Substitutions in a nanobody against DsrT

The target is DsrT, a bacterial protein of the dissimilatory sulfite reductase system. Its site is mostly helical, with neighbouring loops, and mixes nonpolar side chains with polar and charged ones.

Target sequence: MAIEQHLVKNKKKLLRQWFDMLAGSYPLETVRLLKKETNQFANPVGQTFLVAIGEILDEFLAQNSAEAMEPLLDKVIRIRAIQDFSPSSSLAFIFGLKTIARVVLEEELASGVVSREELSDFDRKVDGLALCAFDVYMRCRENLFQVRMTEVKNRTHRLLKRAEIIGEPGAGSE

Starting nanobody: QVQLQESGGGLVQPGGSLRLSCAASGTLASIPWMGWYRQAPGKERELVASILLDGTTNYAESVEGRFTISRDNVKNTLYLQMNSLKPEDTAMYYCRDILRGSWGQGTQVTVSS

Backbone model:
Amino acid sequence: MAIEQHLVKNKKKLLRQWFDMLAGSYPLETVRLLKKETNQFANPVGQTFLVAIGEILDEFLAQNSAEAMEPLLDKVIRIRAIQDFSPSSSLAFIFGLKTIARVVLEEELASGVVSREELSDFDRKVDGLALCAFDVYMRCRENLFQVRMTEVKNRTHRLLKRAEIIGEPGAGSE
Amino acid sequence: QVQLQESGGGLVQPGGSLRLSCAASGTLASIPWMGWYRQAPGKERELVASILLDGTTNYAESVEGRFTISRDNVKNTLYLQMNSLKPEDTAMYYCRDILRGSWGQGTQVTVSS
């Protein structure tokens, strides 16, 4: 598509604005860490975000299937799901591509080099990406629920064992 | 809204070991990225070690091979095992929920020569 080729030419600017939007949901001190630290030791999460959304952007602009992007989406969405972000909060940055594309292609839109129909088709593809990301979010939440249920069961078992020390002192035993 | 409380600091001789603990009031399973920082007198806080929920760890060059970060989500506790301690490791040690920006109160480690 012509619009995707214009966005590829502007990928660096698009990626930077998209990363800024993703990071912007965090406290200011954290935003500074995520944006400024390039060392994997000091900023493994920021580097994971940046690399993953760059790869998502590459696959998306190459018009590959949303399923091909699922492993990359998982790297970002899993962290937000663990933090108990709502689906809308976790996924809002994906819809932000619509706004960012309009900013990056302001001249092409004004001149008519990119048509309204091309922009509308792009928006529909972003919606498809967001639906795929929602499926990833739900999978991450289900997996997290299973882990948390196991931890609760284990903690409850240990508490019951200690409280129900059946003929044994609680000290020194599990 | 996790509250963090460090313990296990103290005075130790060079070459000795300490194990720091950080108890969380909420669930560690909701904290994808935790770390230990330290602040030596007259210096800024620096990252010593961090751990992701998937178990991935990272260490400062100055402590690699000597320090081990770990987490126990069942006991709701983050650990820092410090071996082969040096006077340069003398600092106040803090645990942190890195993405939320939350800090514990700190525990003092002193390695006297």

Numbering runs sequentially along each chain and follows no antibody scheme. All structures and binding effects here are computed, and none has been measured.

At the start, the binder's P32 and L53 meet the target helix carrying I82, its W33 and L99 lie against target V45, and its N58 rests on target F41. Each round makes a substitution in the binder and is compared with the working design, the best so far.

The first round, R96->E, is predicted to weaken binding sharply. The binder's R96, in CDR3, forms a salt bridge with target E29, whereas the glutamate variant has no reliable placement on the target. Reversing the charge would put two acids close together, and their repulsion is a plausible cause.

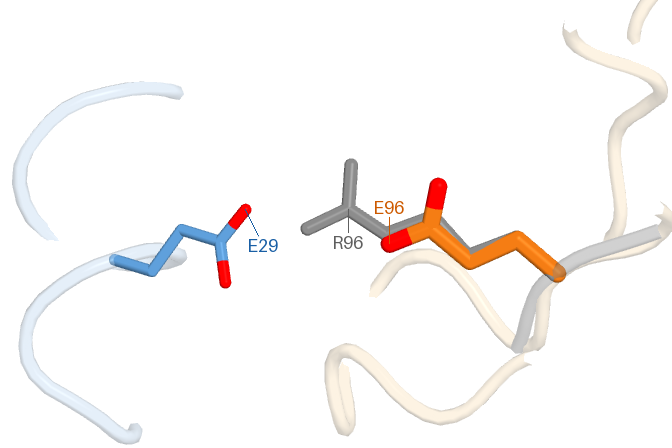
R96->E laid onto the earlier pose beside target E29, with the old side chain gray, the new one orange and target residues blue. The close-ups each come from a single predicted structure, whose polar contacts are dashed; the text goes by what most predictions agree on, which may be fewer bonds.

With P32->L, the modelled interface deteriorates severely. This CDR1 proline sits against target I79, I82 and Q83, and the prediction finds no convincing pose once it is replaced. Leucine is also nonpolar, but it is longer and lacks the ring that restrains the backbone, so either fit or loop shape may suffer.

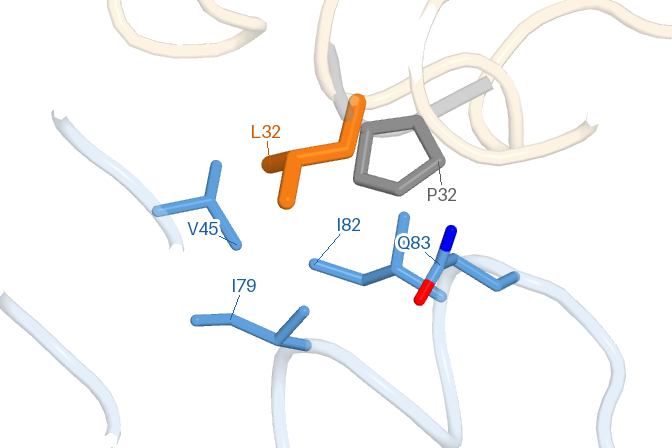
P32->L with target V45, I79, I82 and Q83.

L99->W comes out far behind in the prediction. In CDR3, L99 nestles among target Y26, L34, V45 and Q83, while its backbone hydrogen-bonds to target T30. The tryptophan variant cannot be placed with confidence, which suggests that its double ring is too much for this enclosed space.

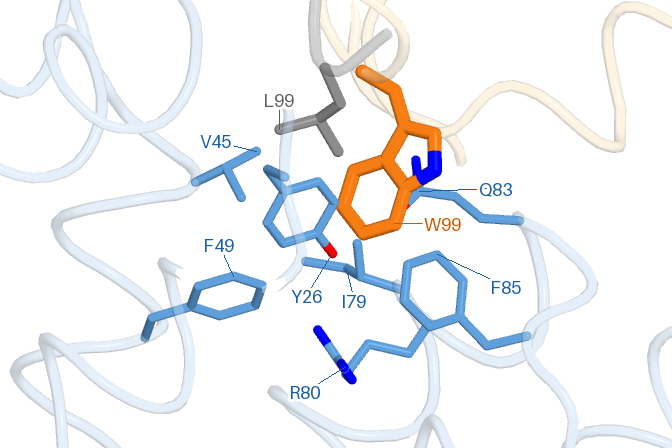
L99->W overlaid on the earlier pose, among target residues including Y26, V45, F49 and Q83.

R96->D is predicted to destabilize the complex greatly. Arginine's pairing with target E29 again gives way to an uncertain pose. Since the shorter acid fares as poorly as glutamate, negative charge is a likelier problem than side-chain length.

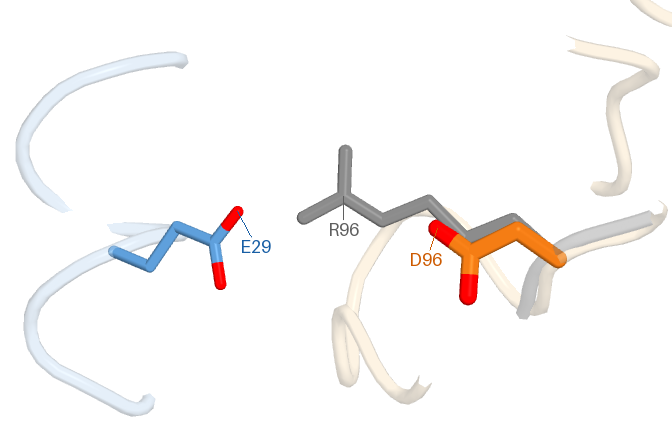
R96->D set on the earlier pose next to target E29.

N58->F is predicted to strengthen binding. Asparagine at this CDR2 position contacts target F41, and phenylalanine keeps that contact while extending to Q40 and P44. A flat, nonpolar ring suits a surface made of phenylalanine and proline, and probably covers it better than a small amide can. F58 enters the working design.

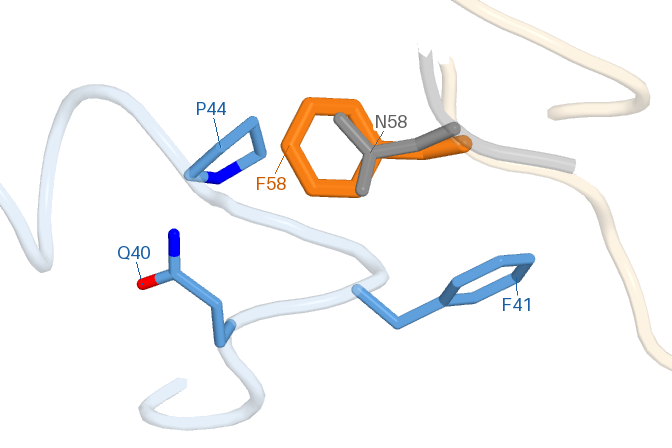
N58->F with target Q40, F41 and P44.

L52->W is predicted to be highly damaging. The CDR2 leucine only grazes target P44 and V45, yet tryptophan leaves the binder without a dependable pose. A light contact need not mean spare room, and the large ring may crowd the target or nearby binder residues.

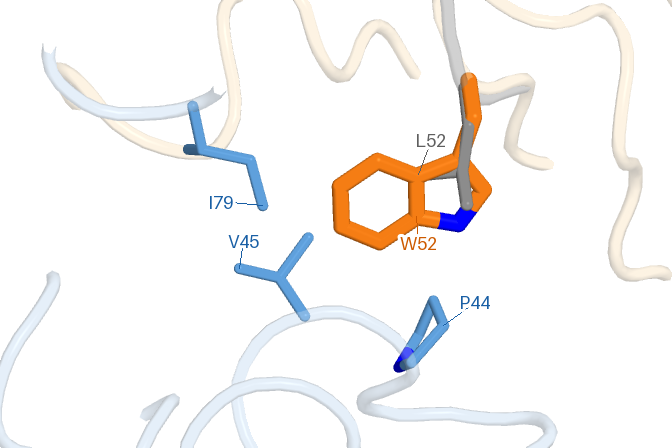
L52->W superimposed on the earlier pose near target P44, V45 and I79.

The prediction puts S30->D far behind the working design. The binder's S30, in CDR1, lies at the fringe of target I82, Q83, D84 and R148, and no trustworthy pose emerges with aspartate. Its charge, held close to the backbone, might sit too near target D84 or disturb the binder's loop.

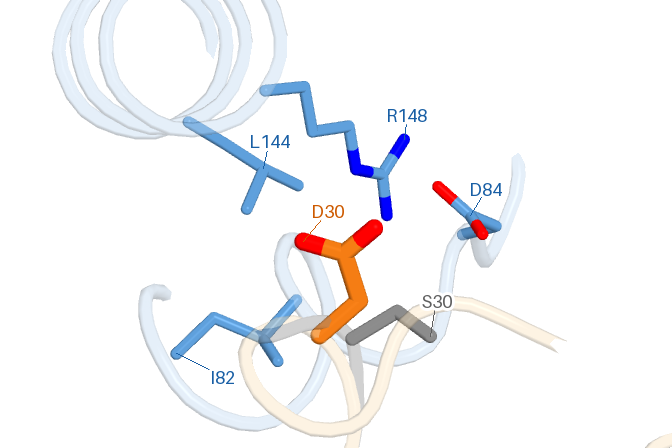
S30->D laid onto the earlier pose with target I82, D84, L144 and R148.

S30->E is predicted to be tolerated, with no real gain. Where serine makes only glancing contact, glutamate lies against target I82 and L144 and forms a salt bridge with R148. Negative charge is therefore acceptable here in the model, perhaps when the side chain is long enough to reach a partner. However, the binder's R100 loses its hydrogen bond to the backbone of target Q83, which may cancel the benefit. The working design keeps serine.

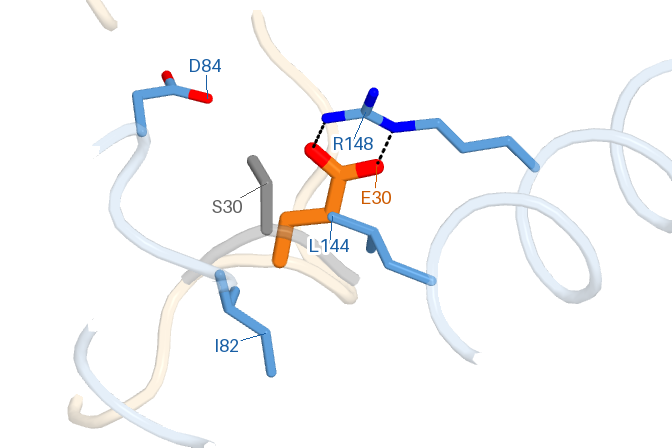
S30->E with target I82, D84, L144 and R148.

After L99->I, the modelled interface deteriorates badly. In the working design, leucine contacts target V45 and Q83 and holds the backbone hydrogen bond to target T30, but the isoleucine variant has no well-defined pose. The two side chains are equal in size and differ in where they branch, so this pocket appears to select for shape as well as bulk.

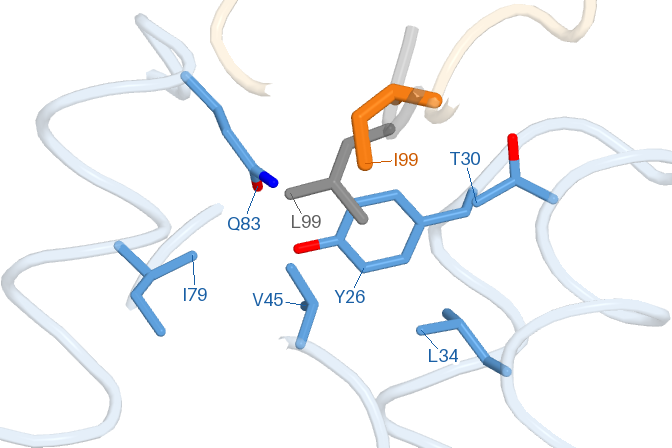
L99->I among target Y26, T30, L34, V45, I79 and Q83.

P32->S is predicted to weaken binding greatly. Proline's fit against target I79, I82 and Q83 is replaced by no credible arrangement. With both a small polar residue and a larger nonpolar one faring poorly, the likely requirement is proline's own compact, rigid ring.

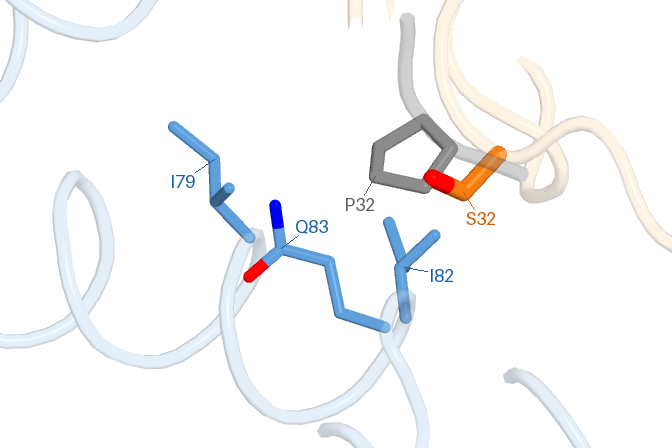
P32->S with target I79, I82 and Q83.

G101->N comes out ahead in the prediction. Glycine and asparagine at this CDR3 position both just brush target E29 and T30, and the binder's R96 actually loses its salt bridge with E29. The contacts do not explain the gain. They do suggest that the salt bridge is dispensable, and that the acids at position 96 did more harm than simply removing it. N101 is carried forward alongside F58.

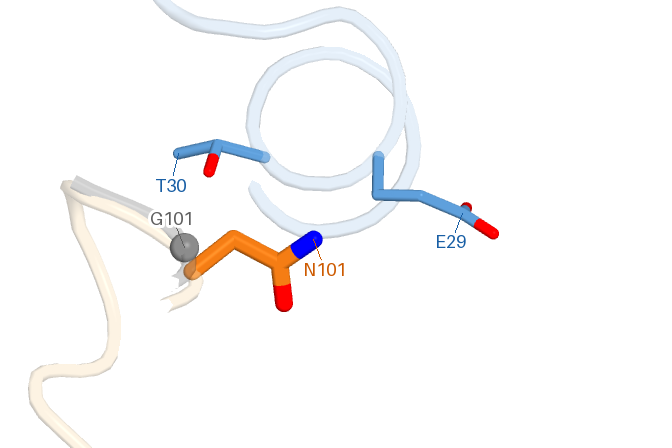
G101->N beside target E29 and T30.

S30->T leaves predicted binding essentially unchanged. Like serine, threonine only skims target I82, Q83 and R148, though it approaches L144 in place of D84. Elsewhere, the binder's L52 settles against target P44 without a clear benefit. A similar small hydroxyl side chain seems to make little difference at this edge of the site, and serine stays.

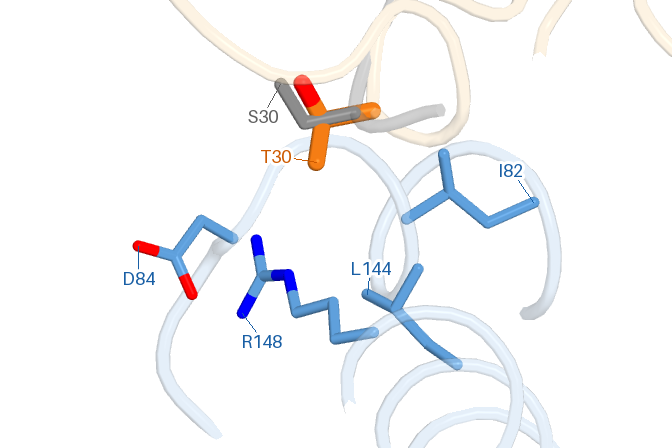
S30->T with target I82, D84, L144 and R148.

F58->L is predicted to destabilize the complex severely. Phenylalanine spans target Q40, F41 and P44, whereas leucine yields no pose that can be trusted. Nonpolar character alone thus seems insufficient, and the ring's flat face probably matters. Asparagine, whose amide is also flat, did support a pose in the starting design.

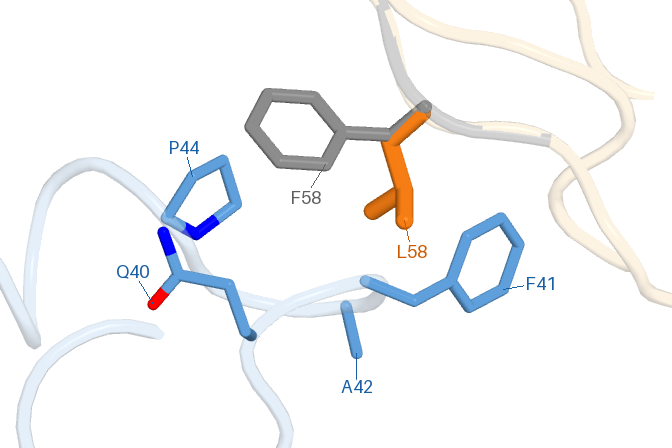
F58->L overlaid on the earlier pose at target Q40, F41, A42 and P44.

L53->Y is predicted to strengthen binding substantially. Leucine at this CDR2 position reaches only target I82, while tyrosine lies along R78, I79 and I82, and the neighbouring binder residue L52 closes onto target P44. The ring plausibly covers more of the helix, meeting both isoleucines and the arginine, while its hydroxyl suits partly polar surroundings. Y53 joins F58 and N101 in the working design.

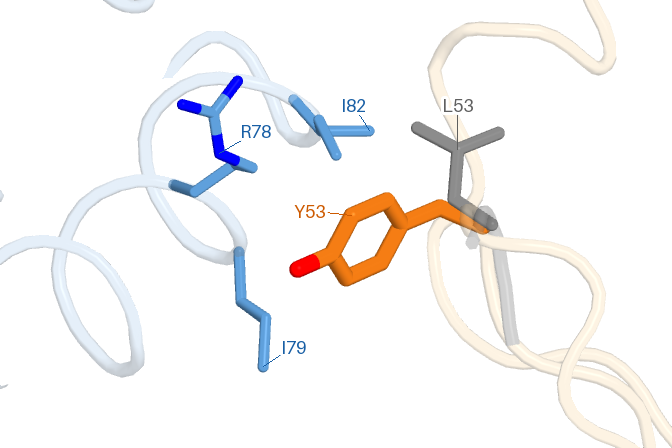
L53->Y with target R78, I79 and I82.

L99->F is predicted to be very damaging. Phenylalanine retains leucine's contacts with target Y26, V45 and Q83 and the backbone hydrogen bond to target T30, and it trades L34 for F49 and I79. The binder's S30 also gains a hydrogen bond to target R148. But its W33 parts from target A42, and its R100 loses the hydrogen bond to the Q83 backbone. The ring seems to fit only by shifting the rest of the interface, consistent with a pocket that suits leucine's shape.

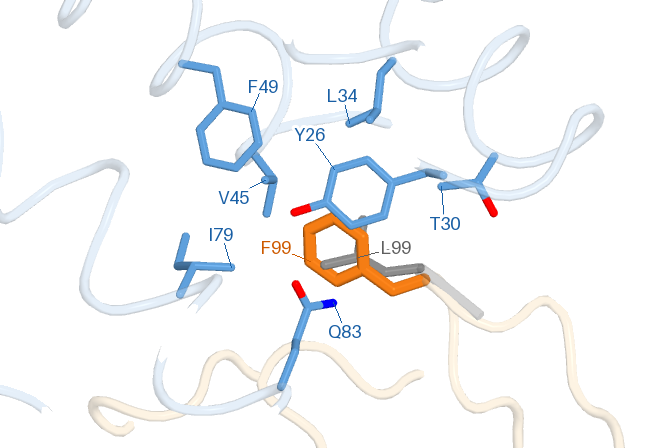
L99->F among target Y26, T30, L34, V45, F49, I79 and Q83.

S50->Y comes out behind in the prediction. The CDR2 serine scarcely meets target F41, whereas tyrosine presses against F41 and P44 and hydrogen-bonds to the F41 backbone. The backbone of binder A29 also gains a hydrogen bond to target R148. In exchange, the binder's W33, L47 and F58 lose their contacts with target A42, F41 and Q40, respectively. Tyrosine probably competes for a surface that its neighbours already cover well, and it is not kept.

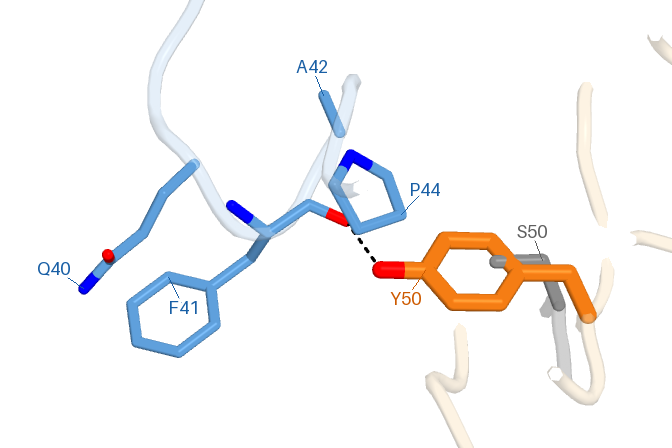
S50->Y with target Q40, F41, A42 and P44.

The best design overall carries L53->Y/N58->F/G101->N. It comes out far ahead of the starting nanobody in the prediction, and its interface is modelled with confidence.

Final nanobody: QVQLQESGGGLVQPGGSLRLSCAASGTLASIPWMGWYRQAPGKERELVASILYDGTTFYAESVEGRFTISRDNVKNTLYLQMNSLKPEDTAMYYCRDILRNSWGQGTQVTVSS

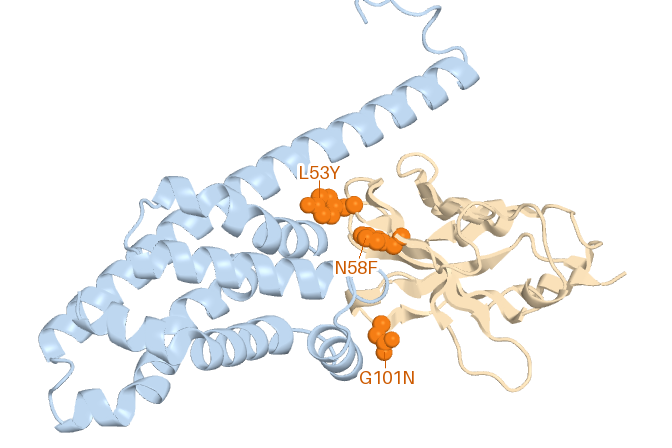
The whole final complex, with the target pale blue, the binder pale orange and the side chains that differ from the start shown as orange spheres.

For this target, the predictions favor a closely fitted core flanked by aromatic rings. In the core, binder position 99 wants leucine among target Y26, L34, V45 and Q83, and position 32 wants proline against target I79, I82 and Q83. The binder's W33 covers target L33 and the stretch from A42 to V45, and its R100 hydrogen-bonds to the target Q83 backbone, though neither was varied.

On the flanks, the predictions favor tyrosine at binder position 53, along target R78, I79 and I82, and phenylalanine at 58, over target Q40, F41 and P44. The framework residues L47 and A60 help cover F41. Asparagine is preferred to glycine at binder position 101 and rests against target E29 in the final model, although the reason for its advantage is uncertain. Position 30 accepts serine, threonine or glutamate about equally.

The predictions argue against acids at binder position 96, aspartate at 30, leucine or serine at 32, leucine at 58, and isoleucine or the large aromatics tried at 99. They also disfavor tryptophan at 52 and tyrosine at 50, where space appears limited. Added bulk is predicted to help where it extends coverage of the target while leaving the neighbouring packing in place.